# Designing a nanobody against a VapC family toxin

The target is a type II toxin-antitoxin system VapC family toxin from Verrucomicrobiota.

Target sequence: MALPIPMNYLLDSCALLWLTDNPRRLSEPARRAVSEPAAAVHVSAVSAWELGIKVARKKLRLPRPVSEWFAEVCRRYALSELPVTGTLAAKSTELPQLHSDPFDRLLVASALEFGLTVITPDSHLSKYPNLKTLW

Starting nanobody, numbered sequentially along the chain: QVQLVESGGGLVQAGGSLRLSCTASGRTSSIRKMAWFRQAPGKEREFLATVFWSSGTTYYMDSVKGRFTISRDKGKNTVYLQMDSLKPEDTAVYYCTAGSRGEPYVAYWGQGTQVTVSS

Backbone model:
Amino acid sequence: MALPIPMNYLLDSCALLWLTDNPRRLSEPARRAVSEPAAAVHVSAVSAWELGIKVARKKLRLPRPVSEWFAEVCRRYALSELPVTGTLAAKSTELPQLHSDPFDRLLVASALEFGLTVITPDSHLSKYPNLKTLW
Amino acid sequence: QVQLVESGGGLVQAGGSLRLSCTASGRTSSIRKMAWFRQAPGKEREFLATVFWSSGTTYYMDSVKGRFTISRDKGKNTVYLQMDSLKPEDTAVYYCTAGSRGEPYVAYWGQGTQVTVSS
Repeated sequence: MALPIPMNYLLDSCALLWLTDNPRRLSEPARRAVSEPAAAVHVSAVSAWELGIKVARKKLRLPRPVSEWFAEVCRRYALSELPVTGTLAAKSTELPQLHSDPFDRLLVASALEFGLTVITPDSHLSKYPNLKTLW
Repeated sequence: QVQLVESGGGLVQAGGSLRLSCTASGRTSSIRKMAWFRQAPGKEREFLATVFWSSGTTYYMDSVKGRFTISRDKGKNTVYLQMDSLKPEDTAVYYCTAGSRGEPYVAYWGQGTQVTVSS
């Protein structure tokens, strides 16, 4: 039987958090994308960093330390972690100046480098050239 | 590298129940998700439900939520679909699928098992 074309996704930090904290906040397409067996769903190391900063600043509370929480979520939902390399970090500085958030820019650079569709509630990310988004 | 064999289909009266099974063999350690799809005559394949293999977490499409239950037995490398309150519109070929970690990431499909619900 012919295999379907793989669907390759990257969760943004918000979608990652909602996947565990309040799945009802995910759109139906986002929930389906994470659940489909043909879907390869990724998460960036930058999201662990971003969420960890929010926990340290008491803007976010998690049921366990962020490193343990991140590892558990990846196991629970079969998520593949993307590292942040120096080349990727440099490419993020070369993106159009559509916004200044370095976490978002690293996420976008990762998605473009690996041909991933970003699962994100932020409609402004779709303004990046060649970036695919889903919500 | 992963083979899937479905069983448990058949003819059942409306309101009845069936339990489908799907056993995986081969390189099963790479399996991350298993799911059920169905295809009725003249229609596209419809995604029904997924179980995440390691955690047992489940997800259901609204069309079957509350009537169908997906579960798994890791020791037997088997996923199940318990179908209750069956309706004639549930008549379809039911397919088991497995999403496997690798490069490239791929999904494997079984041969399918026919479910026919009579009025």

Every structure and every shift in binding described here comes from prediction, not measurement.

## A35->I/Y105->V

The binder's A35 rests on target P37, while its Y105 hydrogen-bonds to the P37 backbone and lies against A38, A39 and A40. Would A35->I/Y105->V improve, impair or maintain binding?

It likely impairs binding severely, and the starting design remains the parent. No reliable pose emerges. Isoleucine may crowd the proline, and valine has neither tyrosine's reach nor its hydroxyl.

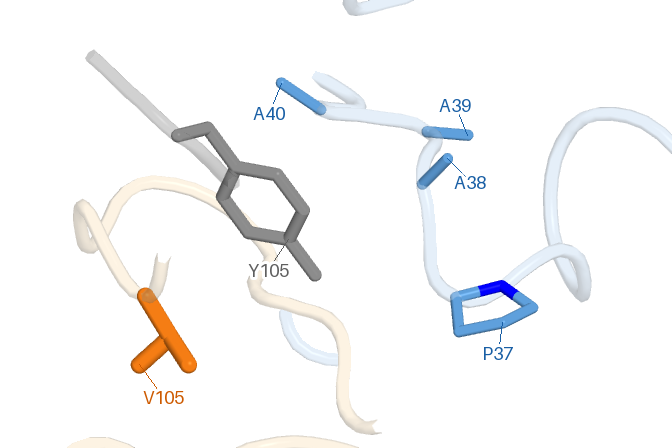
Y105->V overlaid on the parent's pose near target P37 to A40, with the old side chain gray, the new one orange and target residues blue. The close-ups each come from a single predicted structure, whose polar contacts are dashed; a bond that most other predictions lack is treated as absent in the text.

## F52->Y/Y59->N

In CDR2, F52 touches target V34, S35 and Y77; Y59 hydrogen-bonds to target E28 and covers R31, R32 and S35. Does F52->Y/Y59->N reduce affinity?

Yes, predicted affinity falls, so the parent stays. Y52 hydrogen-bonds to the V34 backbone, N59 bonds to S35, and binder D62 gains a salt bridge with target R31. But N59 touches only S35, and binder R32 and Y105 lose contacts too. The new polar links apparently cannot repay those losses.

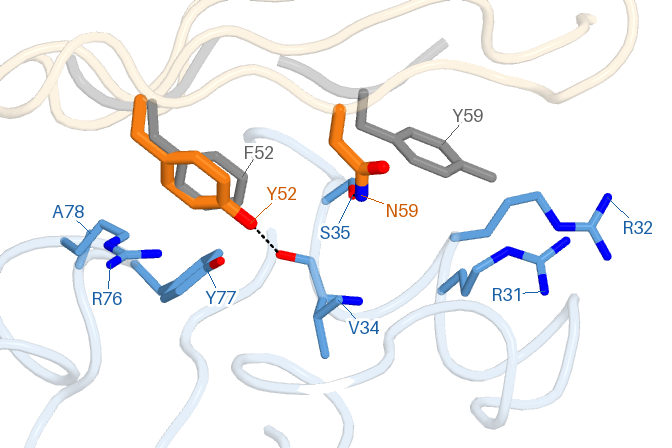
F52->Y/Y59->N beside target R31, R32, V34, S35 and Y77.

## K33->G/T97->I

K33 in CDR1 hydrogen-bonds to the backbone of target V34, E36 and A39 and lies along E36 and P37. Binder T97 only grazes P37. What should we expect from K33->G/T97->I?

Binding is expected to diminish sharply, and the pair is dropped. The variant has no dependable pose. A lysine's amino group suits a cluster of backbone carbonyls, and glycine offers no substitute, though I97 may share the blame.

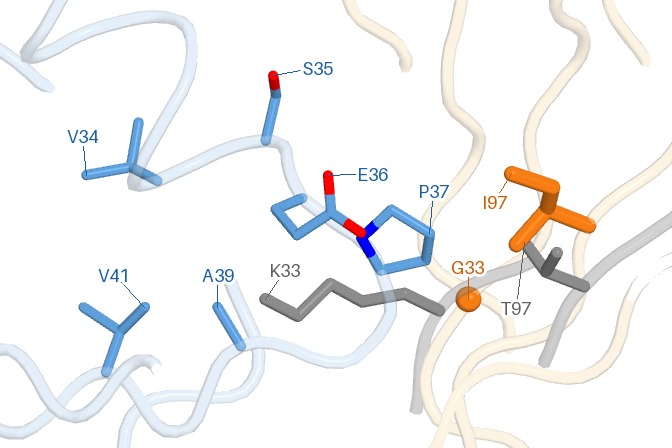
K33->G/T97->I near target V34, E36, P37 and A39.

## Y59->P/G99->S

Binder Y59 spans target E28, R31, R32 and S35, whereas G99 in CDR3 scarcely reaches P37. Is Y59->P/G99->S likely to help, hurt or make no difference?

It likely hurts a great deal, leaving the placement uncertain and the parent unchanged. Proline removes the aromatic face and may distort the strand, while serine could restrict a backbone that needs glycine's freedom.

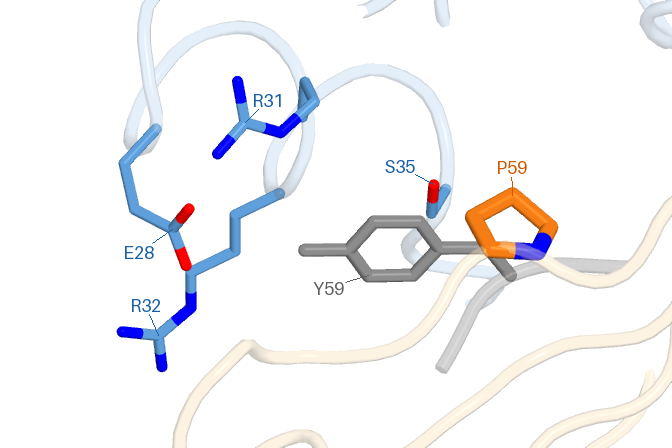
Y59->P beside target E28, R31, R32 and S35.

## R32->Y/Y105->F

The binder's own R32, in CDR1, leans on target A78, and its Y105 lies along target P37 to A40. Does R32->Y/Y105->F weaken binding?

Yes, greatly, according to the prediction, and neither change is kept. No convincing complex forms. Phenylalanine keeps the ring but cannot hydrogen-bond through its side chain, and tyrosine replaces a flexible, charged arginine with a rigid ring. Either could matter.

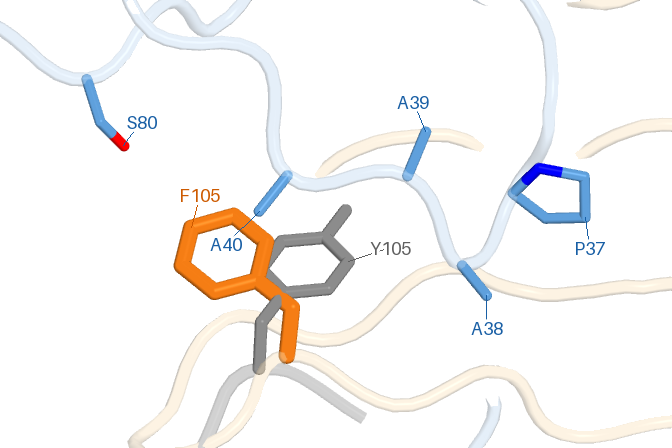
Y105->F near target P37 to A40 and S80.

## S54->V/S55->V

In CDR2, S54 hydrogen-bonds to target R75, while S55 sits against target R76 and bonds to its backbone. What is the expected effect of S54->V/S55->V?

Much weaker binding is expected, so the parent stands. The valines merely brush those arginines, and both hydrogen bonds disappear. Branched, nonpolar side chains may fit this tight turn poorly, although we cannot tell which position suffers more.

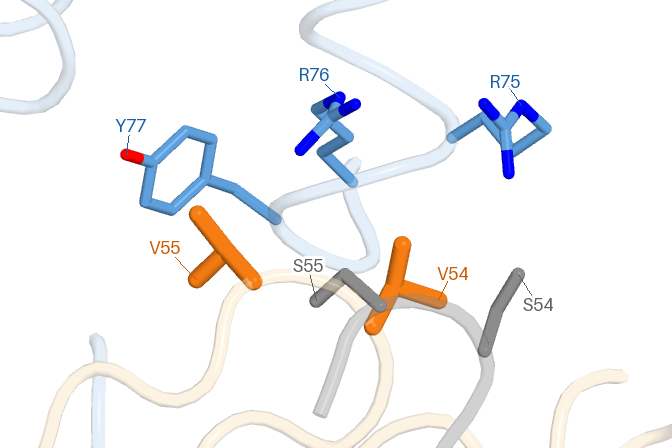
S54->V/S55->V beside target R75, R76 and Y77.

## G99->I/Y105->F

Within CDR3, G99 makes glancing contact with target P37, and Y105 both bonds to that residue and covers A38 to A40. Will G99->I/Y105->F improve, impair or preserve binding?

It likely impairs it badly, with no trustworthy pose, and is set aside. Isoleucine may not fit where glycine sat. Y105->F has now accompanied two large losses, which casts suspicion on removing the hydroxyl without isolating its effect.

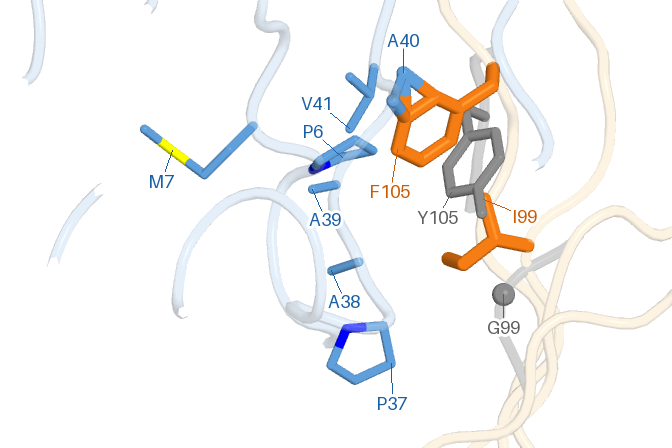
G99->I/Y105->F near target P6, M7 and P37 to V41.

## S55->D/V106->F

Binder S55 hydrogen-bonds to the backbone of target R76, and V106 in CDR3 hardly touches target L3. Does S55->D/V106->F lower affinity?

Yes, the predicted drop is large, and the parent is retained. The binder finds no settled position. Aspartate near arginine sounds attractive, but it cannot donate a hydrogen bond as serine can. Phenylalanine might also disturb CDR3.

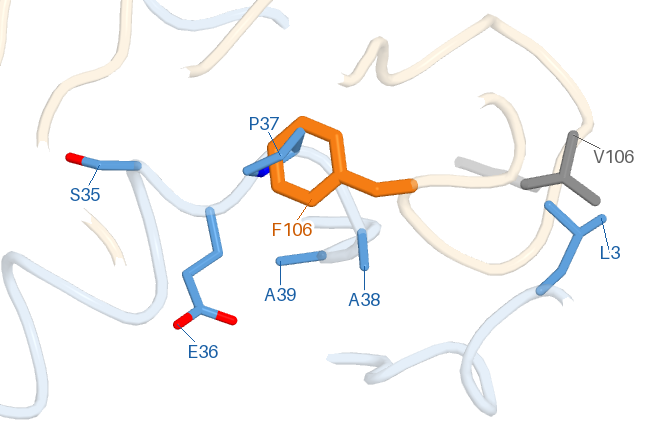
V106->F overlaid on the parent's pose near target L3 and S35 to A39.

## A35->W/Y105->K

Binder A35 and Y105 both meet target P37, with the tyrosine extending over A38 to A40. What should A35->W/Y105->K do to binding?

It is expected to diminish it heavily and is not carried forward. The binder adopts a different pose: W35 hydrogen-bonds to the P37 backbone and touches A38 and A40, while K105 only skims target N8, H42 and F114. Tryptophan seems to take over the tyrosine's patch, perhaps because it is too large for the original arrangement.

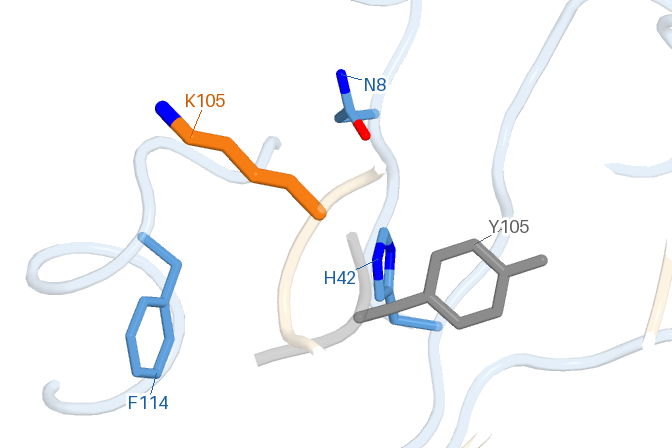
Y105->K near target N8, H42 and F114, with the parent overlaid on the new pose.

## F52->M/Y105->R

Binder F52 sits against target V34, S35 and Y77, and Y105 against P37 to A40. Would F52->M/Y105->R strengthen binding, weaken it or leave it alone?

It likely weakens it drastically, so the parent holds. No credible pose remains. Two rings give way to flexible chains, which probably fit these largely nonpolar patches less well.

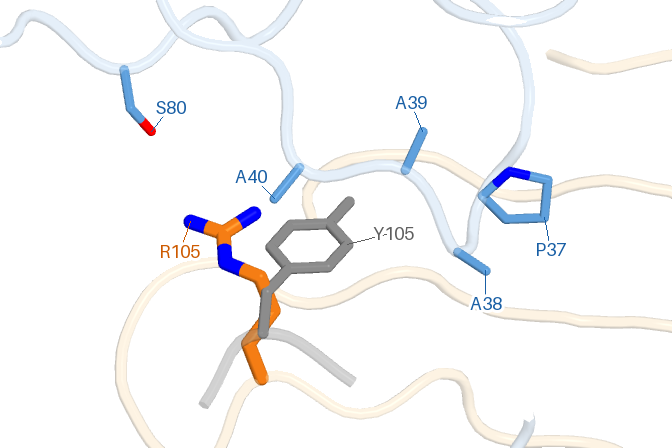
Y105->R overlaid on the parent's pose near target P37 to A40 and S80.

## S54->A/T57->I

In CDR2, S54 hydrogen-bonds to target R75, and T57 touches target Y77. Does S54->A/T57->I reduce affinity?

No, it raises predicted affinity, and this variant becomes the parent. I57 contacts both R76 and Y77, even as A54 gives up the hydrogen bond and binder F52 loses touch with target S35. The longer hydrocarbon plausibly suits the arginine's stem and the tyrosine's ring, though the two changes share the credit. The bond to R75 appears dispensable.

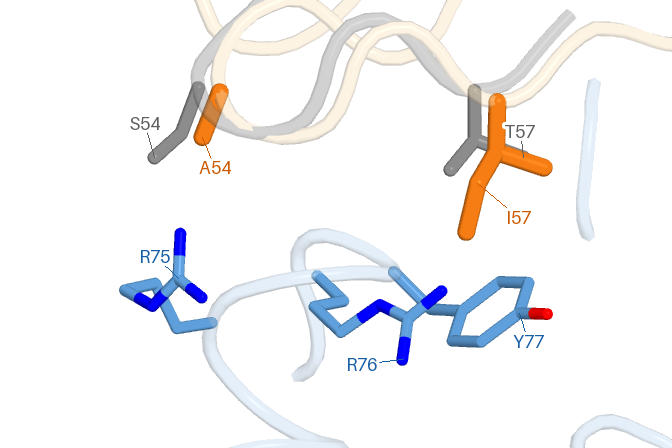
S54->A/T57->I beside target R75, R76 and Y77.

## F52->Y/Y59->G

In the new parent, F52 touches target V34 and Y77, and Y59 still spans target E28, R31, R32 and S35. What effect should we expect of F52->Y/Y59->G?

Binding is expected to diminish, and the pair is discarded. Y52 bonds to the V34 backbone and touches S35 and Y77, but G59 makes no lasting contact. Binder M61 reaches target E28, D62 pairs with R31, and F37 shifts from P37 to E36. These adjustments seem unable to replace the ring at 59, although Y52 could itself be costly.

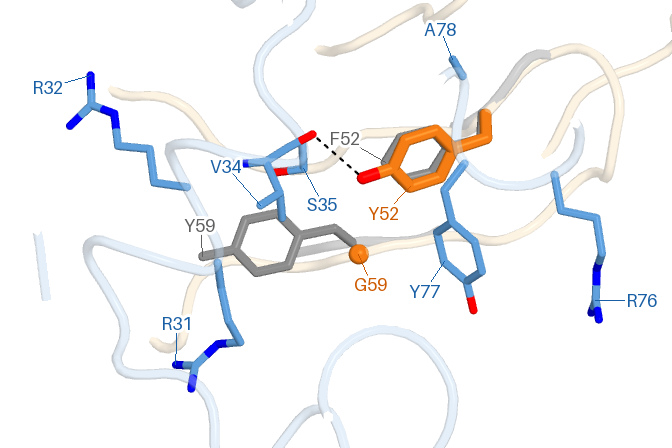
F52->Y/Y59->G beside target R31, R32, V34, S35 and Y77.

## R32->F/S55->W

Binder R32 rests on target A78, and S55 bonds to the backbone of target R76. Is R32->F/S55->W likely to improve, impair or maintain binding?

It likely impairs binding greatly and is rejected. The pose becomes unreliable. Tryptophan may overfill the serine's place, while phenylalanine removes a charge and may fit poorly beside A78.

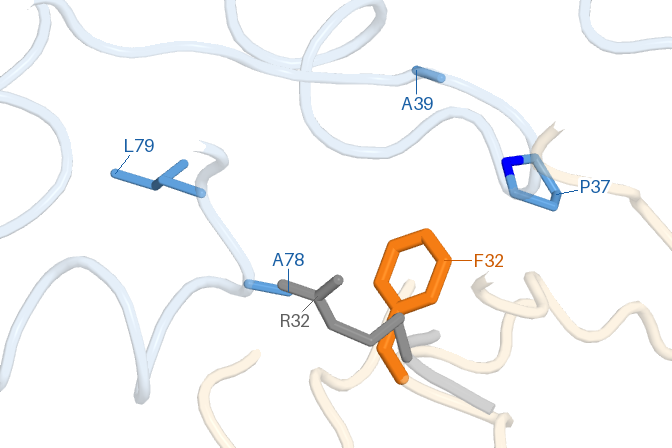
R32->F near target P37, A39, A78 and L79.

## Y59->Q/G99->I

Binder Y59 lies across the target helix bearing R31, R32 and S35 and bonds to E28; G99 just brushes P37. Does Y59->Q/G99->I cost affinity?

Yes, a large loss is predicted, and the parent stays. No clear binding mode survives. Glutamine lacks tyrosine's broad face. Each replacement of G99 has also come with an uncertain pose, hinting at limited room or a need for flexibility.

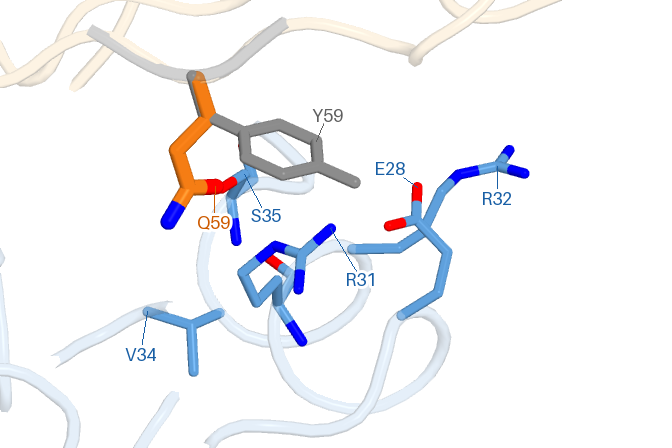
Y59->Q overlaid on the parent's pose near target E28, R31, R32, V34 and S35.

## R32->F/A98->V

Binder R32 contacts target A78, while A98 in CDR3 makes only faint contact with target P37. What is R32->F/A98->V expected to do?

It is expected to weaken binding steeply, so neither change survives. The complex is poorly defined. A ring at 32 is again suspect, but valine could also crowd the base of CDR3.

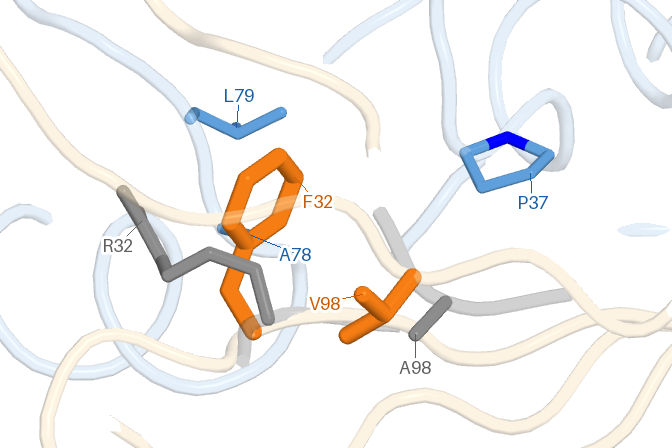
R32->F/A98->V near target P37, A78 and L79.

## R32->Y/I57->T

Binder R32 touches target A78, and I57 lies against target R76 and Y77. Would R32->Y/I57->T help, harm or preserve binding?

It likely harms it severely, and the parent remains. No pose can be trusted. Since the starting design docked with T57, the aromatic at 32 is the likelier cause, though threonine was not tested alone alongside A54.

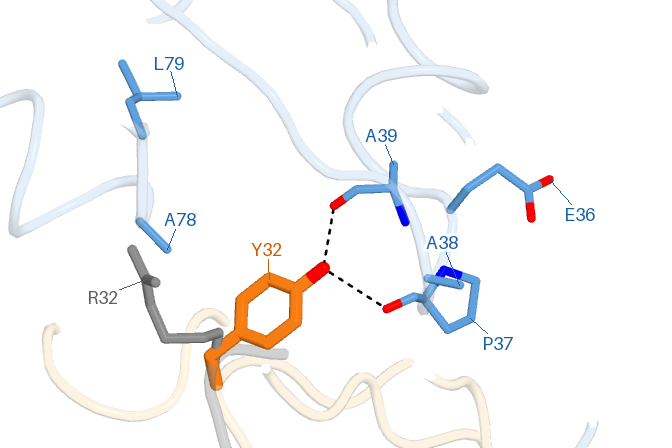
R32->Y near target E36 to A39, A78 and L79.

## S100->A/E103->P

In CDR3, neither S100 nor E103 holds a consistent contact with the target. Does S100->A/E103->P reduce affinity?

No, predicted affinity rises, and this variant becomes the parent. The new residues also stay clear of the target, while binder T97 now rests against target P37. Contacts explain little here. Proline might steady the loop, or removing glutamate's charge might help, but alanine's contribution cannot be separated.

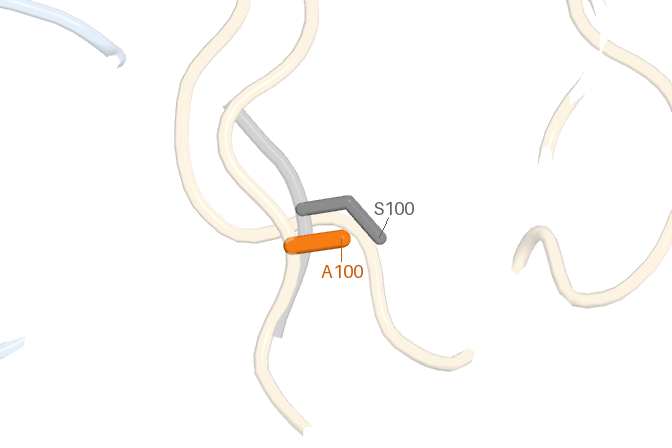
S100->A, with no target residue near enough to be drawn.

## Y59->H/T97->D

In this parent, Y59 covers target R31, R32 and S35, and T97 touches target P37. What should we expect of Y59->H/T97->D?

Binding is expected to diminish, and the parent is kept. H59 hydrogen-bonds to S35 but leaves both arginines, while D97 still touches P37. Binder F37 moves from P37 to E36, F52 loses V34, and Y105 loses A38. The smaller ring probably covers too little helix, and a charge beside proline may add to the cost.

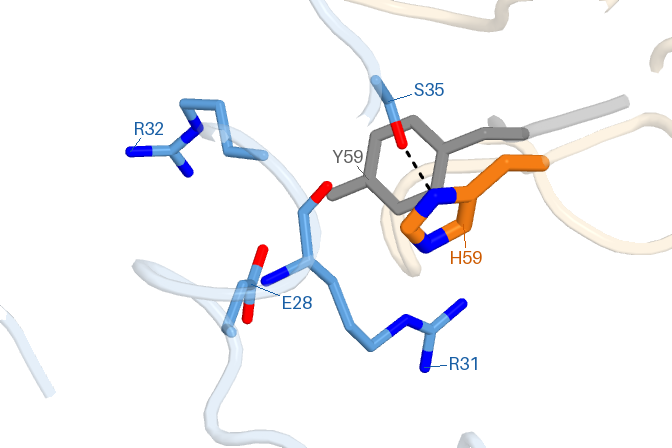
Y59->H beside target E28, R31, R32 and S35.

## What does this target want from a binder?

The best design carries S54->A/T57->I/S100->A/E103->P. It is predicted to bind far better than the starting nanobody, with a confidently modelled interface.

Final sequence: QVQLVESGGGLVQAGGSLRLSCTASGRTSSIRKMAWFRQAPGKEREFLATVFWASGITYYMDSVKGRFTISRDKGKNTVYLQMDSLKPEDTAVYYCTAGARGPPYVAYWGQGTQVTVSS

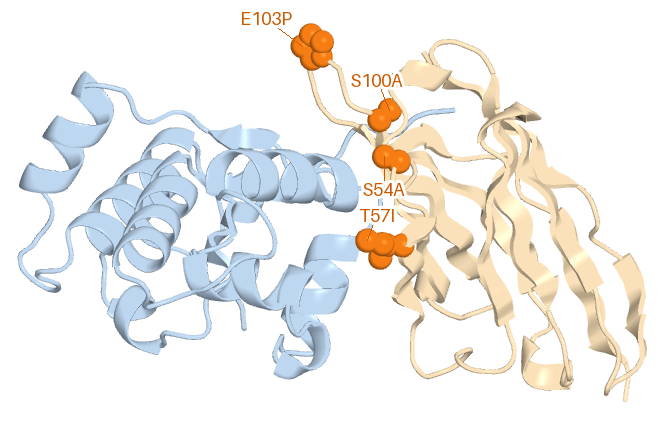
The whole final complex, with the target pale blue, the binder pale orange and the side chains that differ from the start as orange spheres.

The predictions favor a close fit around target V34 to A40. Binder K33 supplies an amino group to the backbone, T50 bonds to the backbone of S35, and A35, F37 and T97 surround P37. Tyrosine at 105 both bonds to P37 and covers the following alanines.

Along the target's R31 to S35 helix, they favor broad aromatic side chains, with F47 and Y59 lying against it and F52 bridging V34 and Y77. Near target R76 to A78, they favor a small hydrogen-bonding serine at binder 55, hydrophobic isoleucine at 57 and arginine at 32. Alanine is accepted at 54, and A100 with P103 suits CDR3 without touching the target.

Because every change came in a pair, individual preferences remain inferences. Still, the predictions argue against aromatics at binder 32, added bulk at 35, 55 or 99, replacing K33 or Y105, and trading Y59's broad contact for a smaller residue, even one that gains a hydrogen bond.